# Fitting a helical minibinder to bacterial RNA pyrophosphohydrolase

How does a small protein hold a surface that is oily and charged at once? That was the problem posed by this site on bacterial RNA pyrophosphohydrolase, a mostly helical patch where aromatic rings and methionines lay beside arginines and small polar groups. Nonpolar side chains generally benefit from being covered, while charged and polar ones need a partner to make up for the water they lose.

The target had this sequence: MIDADGFRANVGIIICNNQGQLLWTRRFGQTSWQFPQGGVHPGESAEQTMYRELYEEVGLEKDDVRILGSTQHWYKYRLPQRLIRQNSQPLCVGQKQKWFLLQLVSDESKIDFAATDHPEFDGFIWVNYWYPVRNVVNFKRDVYRSALSELMGPMFRFQMQGKTSHRPEKKHKKNGGSRHNKQEQASGGHDSGGNQQRQGNRRRRPRHPYRANNSNKESESS

The starting minibinder, 64 residues long, had this one: MTKEEIFEDFEENVELVKDLIEEAKEDYENGKIPLASRLFMIKQLSNHFGEAVKYLIRELRKLQ

The two are predicted to dock like this:
Amino acid sequence: MIDADGFRANVGIIICNNQGQLLWTRRFGQTSWQFPQGGVHPGESAEQTMYRELYEEVGLEKDDVRILGSTQHWYKYRLPQRLIRQNSQPLCVGQKQKWFLLQLVSDESKIDFAATDHPEFDGFIWVNYWYPVRNVVNFKRDVYRSALSELMGPMFRFQMQGKTSHRPEKKHKKNGGSRHNKQEQASGGHDSGGNQQRQGNRRRRPRHPYRANNSNKESESS
Amino acid sequence: MTKEEIFEDFEENVELVKDLIEEAKEDYENGKIPLASRLFMIKQLSNHFGEAVKYLIRELRKLQ
Repeated sequence: MIDADGFRANVGIIICNNQGQLLWTRRFGQTSWQFPQGGVHPGESAEQTMYRELYEEVGLEKDDVRILGSTQHWYKYRLPQRLIRQNSQPLCVGQKQKWFLLQLVSDESKIDFAATDHPEFDGFIWVNYWYPVRNVVNFKRDVYRSALSELMGPMFRFQMQGKTSHRPEKKHKKNGGSRHNKQEQASGGHDSGGNQQRQGNRRRRPRHPYRANNSNKESESS
Repeated sequence: MTKEEIFEDFEENVELVKDLIEEAKEDYENGKIPLASRLFMIKQLSNHFGEAVKYLIRELRKLQ
């Protein structure tokens, strides 16, 4: 639905794990990355849209996640002029988005980008909270920064409840925390789970300064 | 990546961290968020900076 100012109502989805990292997804067949997002259908609430898009784009069902919070503000971005379809009626000049922060409560193997026959994404990595602001296409960066700033409160409360904080009962790594040069590093778990490999990529993340839209300089993504 | 691209990426991460720290300082001084929430935001920025440094070192080593 496009409002009187030309903005289409849309929902963004941010999924975190128990370590406070965020799911960062690669657009199908491209080297560009973004959070899942999708348009609000007539008669849908933002929450209904969020659950529909969660399934369509990420293959996760309602019981696979828990809502930690949502933004109260609509954050707008304008499309670059070259992406505006001048012959559409009504004219769409951008999107306005509400954002949901979700905890993934199921195992990440439940993520299924092929849940429908129109996949939006083809891969993911887990990233630190602020990473997406620099790694999404330029015209979305202000919205990402604003949404992540507003959702920091819910994220903080989630981590302070002990579900993602450092698990004190398991923090007895006598060797002084995680190390990378220990034999067998028994405590290196999240180093391998974090933003490690996705593709043996020489470049773990696309960059925007010289690949403004899709950072497809390397062979990856495809 | 070229050496120049690796350093440009790092510089841009430094600028993001600086900007968000300034915003957190202003929000705290203006009473917009509680201190504990702001300290958490700064911790997340510190984590981001540490990852940017690790990435810088790793990519430079690949050029050998």

All the structures and outcomes described here were computed, with each effect judged at a predicted interface and none measured in the laboratory.

The binder met the target with two helices. On the first, Glu12 and Leu16 lay against the target's Arg134, and Asp19 and Glu23 faced its Arg145. On the second, Phe40 nestled among the target's Met152, Met155, Phe156 and Gln159. Both helices touched target Trp130. Each variant carried a single replacement and was compared with the template, meaning the best design up to that point.

1. S37E, on the binder's second helix, gave a far better predicted binder. The serine had made no lasting contact with the target, whereas the longer glutamate lay against target Phe156. Its methylene groups plausibly covered part of the ring while the carboxylate stayed in water. The binder also shifted, bringing its Met41 onto target Trp130 and taking its Gln44 off target Tyr129, so the benefit may not have been purely local. This variant became the template.

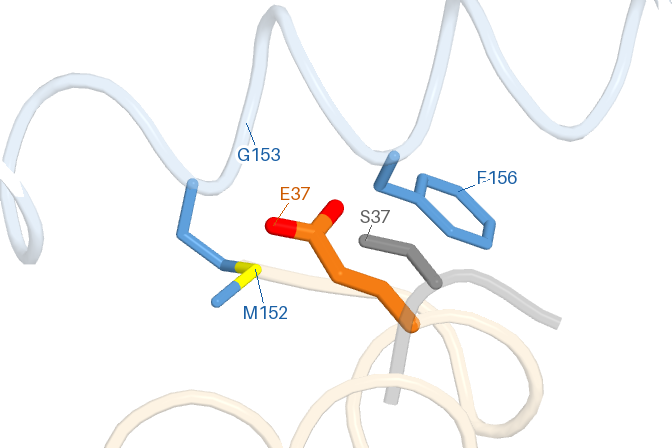
The S37E site is shown with the old side chain in gray, the new one in orange, and target Met152, Gly153 and Phe156 in blue. Throughout, dashed lines are the polar contacts of just the one model drawn; the text goes by what most predictions agree on, which may be fewer bonds.

2. E59V, toward the end of the second helix, left predicted binding about where it was. Neither the glutamate nor the valine engaged the target steadily, which probably explains why exchanging a charge for a branched hydrocarbon mattered so little. The pose moved and binder Asn13 came away from target Arg134, at no evident cost. The template kept Glu59.

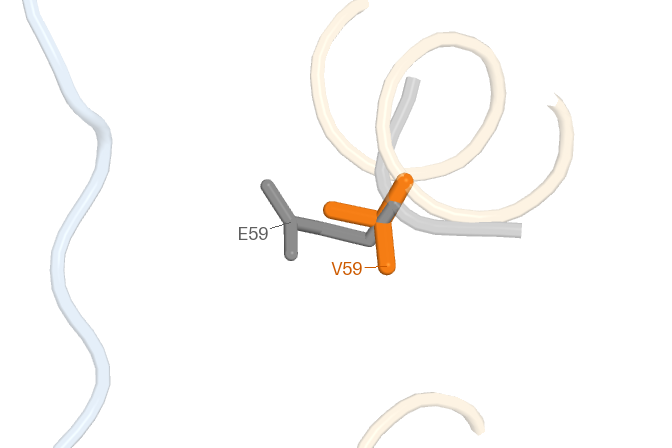
E59V is shown with the old binder laid onto the new pose and no target residue near enough to draw.

3. E23F, on the first helix, was predicted to impair binding severely. In the template, the glutamate only grazed target Ser149; with phenylalanine there, the binder could no longer be placed with confidence. So light a contact hardly explained so large a loss. One possibility is that a rigid, nonpolar ring could not be accommodated at this polar edge of the site. Glu23 stayed.

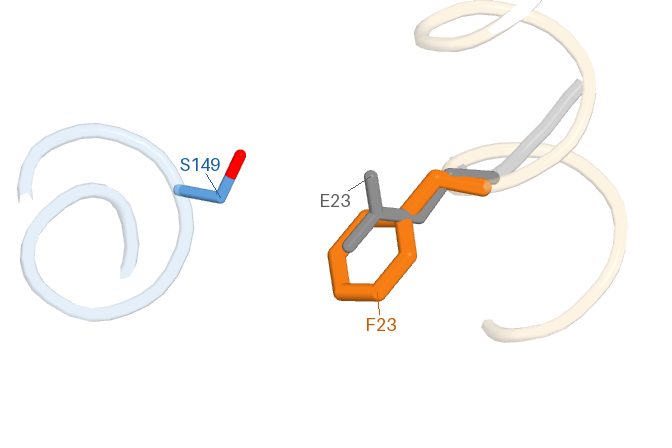
The E23F variant is laid onto the earlier design's pose, beside target Ser149.

4. With H48E, on the second helix, came a predicted loss. The histidine had rested against target Trp130. The glutamate kept that contact in a shifted pose and even added a hydrogen bond to the backbone of target Tyr131. Perhaps partly withdrawing a carboxylate from water cost more than the new bond repaid, a common hazard when a charge sits beside a large aromatic ring. The replacement was dropped.

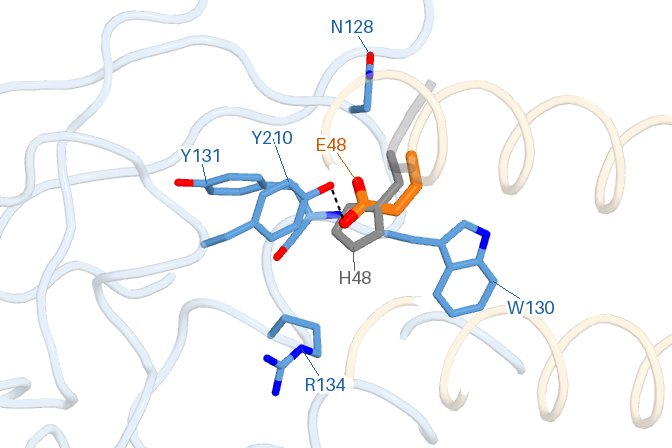
H48E is shown among target Asn128, Trp130, Tyr131, Arg134 and Tyr210.

5. E51D, about a turn farther along the second helix, was predicted to stabilize the complex. The glutamate had merely brushed the target's Asn128, Gln183 and Gln185, while the aspartate, with an adjustment of the pose, formed a hydrogen bond to that asparagine. The charge was unchanged, so geometry was the likely cause: a side chain shorter by one methylene has less freedom to lose and may have presented its carboxylate more precisely. Asp51 joined Glu37 in the template.

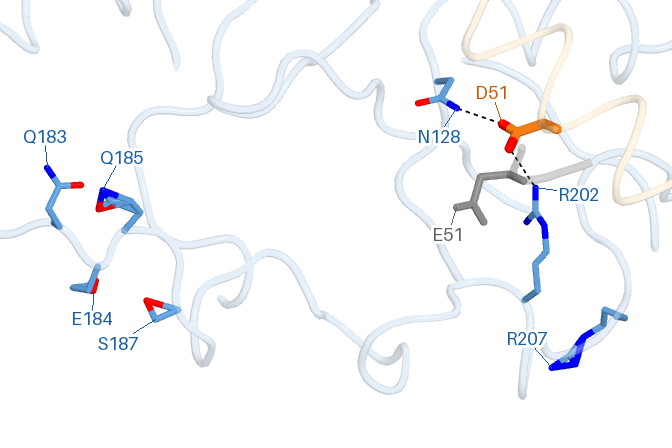
E51D appears with nearby target residues, including Asn128, Gln183 and Gln185.

6. D19M, on the first helix, made a poorer predicted binder. The aspartate had formed a salt bridge with target Arg145. Methionine could lie along the arginine but offered nothing to its charge, and as the binder moved, its Leu20 lost touch with that same residue. The result suggested that nonpolar contact was an inadequate substitute for an acidic partner to Arg145. The template retained Asp19.

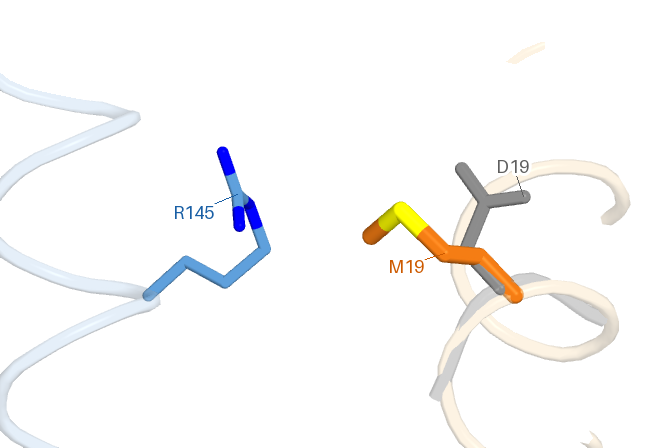
D19M is shown next to target Arg145.

7. E37I, back on the second helix, brought a large predicted loss. Isoleucine lay against target Phe156, as the glutamate had, and the altered pose even gave binder Glu23 a salt bridge with target Arg145. The contacts alone therefore did not explain the outcome. Taking serine, glutamate and isoleucine together, touching the ring was evidently not enough; the position seemed to favor a long, flexible side chain with a charged tip. Glu37 remained.

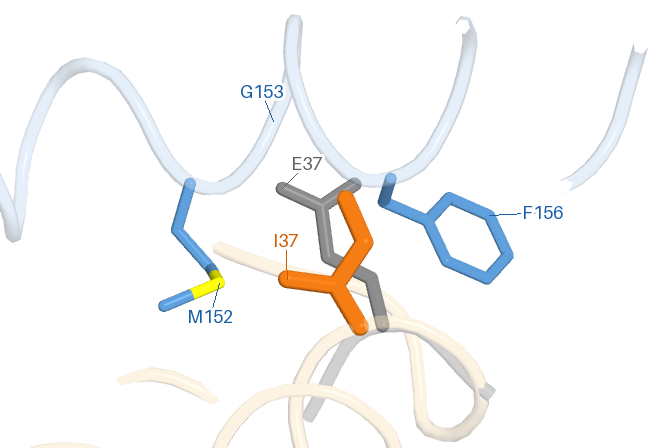
E37I is shown facing target Met152, Gly153 and Phe156.

8. L20W, on the first helix, was predicted to diminish binding sharply. The leucine had fitted against the target's Trp130 and Arg145, but the tryptophan variant yielded no reliable placement, so its contacts could not be read. A reasonable inference is that the bulky indole overfilled a space that suited leucine. The template was left alone.

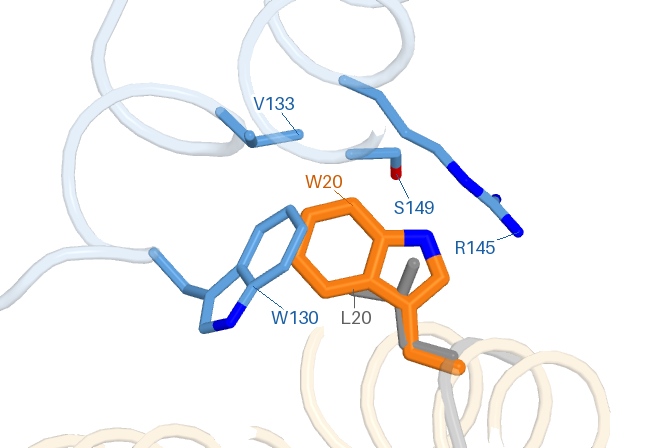
The L20W variant is superimposed on the earlier design's pose, with target Trp130, Val133, Arg145 and Ser149.

9. K62A, near the binder's C terminus, made no appreciable difference to predicted binding. Although the pose shifted, neither lysine nor alanine had a persistent partner on the target. The long side chain and its positive charge appeared to contribute little to the interface, and the replacement was not carried forward.

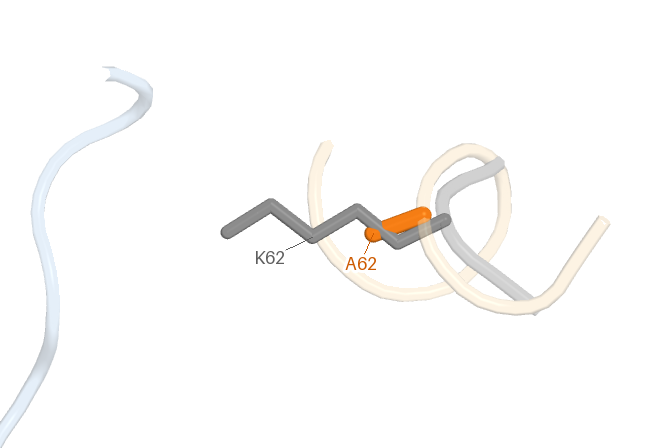
K62A is shown with the old binder superimposed on the new pose and no target residue within drawing range.

10. Q44F, in the middle of the second helix, was neither a predicted gain nor a loss. Glutamine had touched target Met152, and in a shifted pose the phenylalanine reached target Tyr129 and Met155 as well. Aromatic rings usually sit comfortably among such neighbors, yet the broader contact earned nothing here, possibly because accommodating the ring carried an offsetting cost. Gln44 was kept.

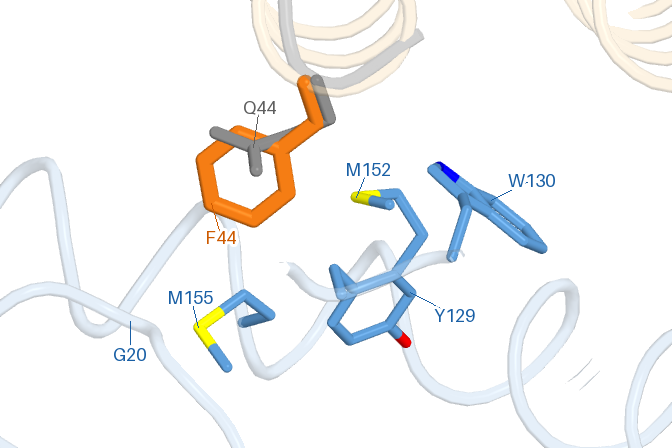
Q44F appears with target residues including Tyr129, Trp130, Met152 and Met155.

11. L45A, at the next position on that helix, was predicted to boost binding. Leucine had pressed against target Trp130, which alanine scarcely reached, and the binder settled differently. Its Asn13 gained a hydrogen bond to target Arg134, its His48 came against the same arginine, and its Glu23 formed a salt bridge with target Arg145. In exchange, Arg145 lost its salt bridge to binder Asp19 and its contacts with binder Leu16 and Leu20. The smaller side chain may have allowed the helices to seat more favorably around the tryptophan. Ala45 entered the template alongside Glu37 and Asp51.

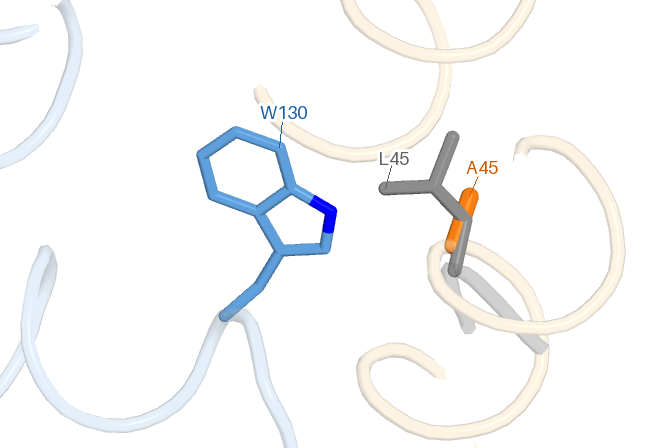
L45A is shown beside target Trp130, with the old binder laid onto the new pose.

12. After Y55L, late in the second helix, the complex was predicted to be about as stable as before. Tyr55 had touched target Arg204 in the starting design, but it had no steady contact in this template, and leucine found none despite a change of pose. The ring and its hydroxyl thus seemed dispensable at the interface. With nothing gained, the tyrosine stayed.

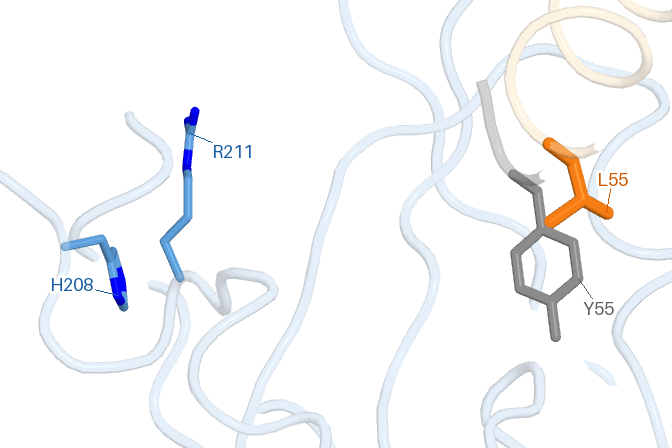
Y55L is shown with target His208 and Arg211.

13. H48Q, on the second helix, produced a comparable predicted binder. Histidine had contacted target Trp130 and Arg134; glutamine kept the tryptophan contact and made a hydrogen bond to the backbone of target Tyr131. The pose shifted, and binder Asn13 lost its hydrogen bond to Arg134. Glutamate had made the same local contacts as glutamine and fared worse, which pointed to its negative charge as the liability, although the two were tried on different templates. His48 was retained.

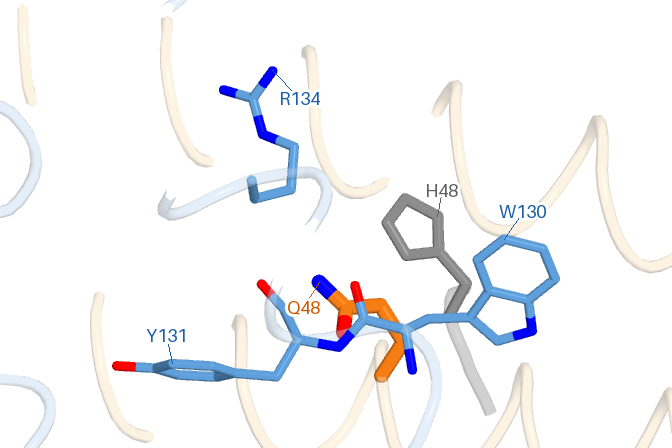
H48Q is shown against target Trp130, Tyr131 and Arg134.

14. Q44N, also on the second helix, was predicted neither to improve nor to impair binding. Glutamine in this template lay against target Tyr129 and Met152, and the shorter amide reached both. The accompanying shift removed the hydrogen bonds from binder Asn13 to target Arg134 and from binder Glu23 to target Ser149, apparently with little penalty. Having tolerated both phenylalanine and asparagine, the position looked permissive. The template did not change.

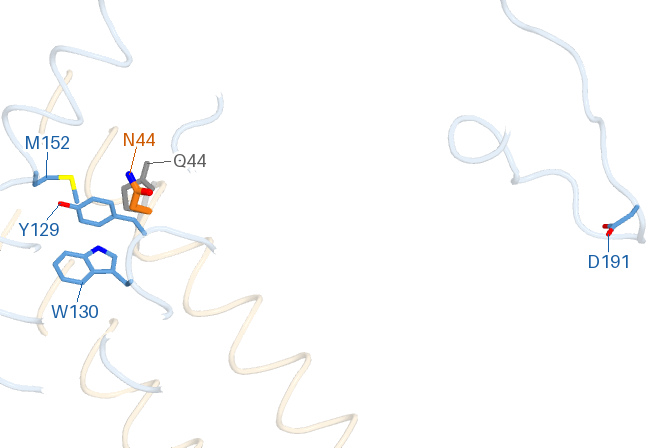
Q44N appears with target Tyr129, Trp130, Met152 and Asp191.

15. N47Q, a turn farther along, had essentially no effect on predicted binding. Both amides rested against target Asn128, so that loop residue seemed indifferent to the added length. The new pose restored the salt bridge between binder Asp19 and target Arg145 without a net benefit, perhaps because binder Glu23 already paired with that arginine. Asn47 stayed in place.

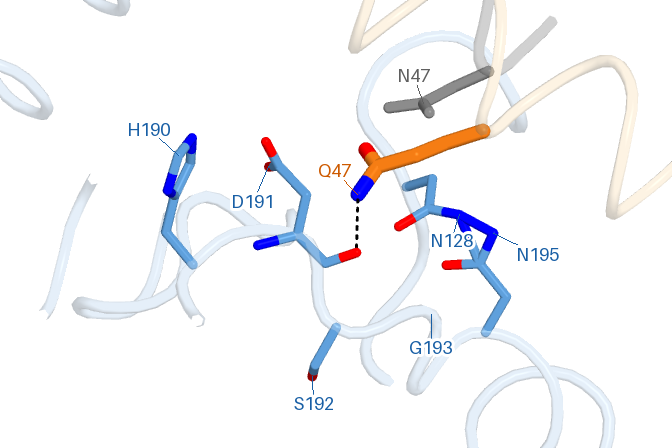
N47Q is shown with surrounding target residues, including Asn128, His190 and Asp191.

The best design overall was variant 11, which carried S37E/L45A/E51D and was a far better predicted binder than the start, with a confidently modelled interface.

Its sequence was: MTKEEIFEDFEENVELVKDLIEEAKEDYENGKIPLAERLFMIKQASNHFGDAVKYLIRELRKLQ

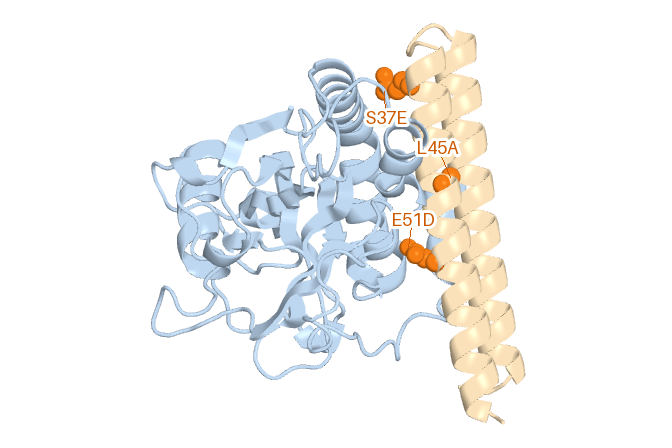
The whole final complex is shown with the target in pale blue, the binder in pale orange, and the S37E/L45A/E51D side chains as orange spheres.

What, then, did this target want from a binder? The predictions favored a largely nonpolar center. Binder Phe40 lay among target Met152, Met155, Phe156 and Gln159, flanked by binder Ala36 and Met41, while binder Leu16 covered target Val133 and Arg134. None of those binder positions was varied, so their importance was inferred from contacts alone. Around target Trp130, the predictions favored restraint in size and charge: leucine over tryptophan at binder position 20, alanine over leucine at 45, and histidine or glutamine, rather than glutamate, at 48.

Around that center, the predictions favored well-placed acids on the binder: a long glutamate at 37 against target Phe156, a short aspartate at 51 for target Asn128, and acids at 19 and 23 near target Arg145, whose salt-bridge partner varied with the pose. Binder Asp9, Glu12 and Asn13, also untested, supplied polar partners for target Arg134. Binder positions 44 and 47 tolerated the replacements tried, and those at 55, 59 and 62 offered nothing. The changes to avoid, by these predictions, were a bulky ring at 20, a negative charge at 48, and hydrophobic side chains in place of the acids at 19, 23 and 37.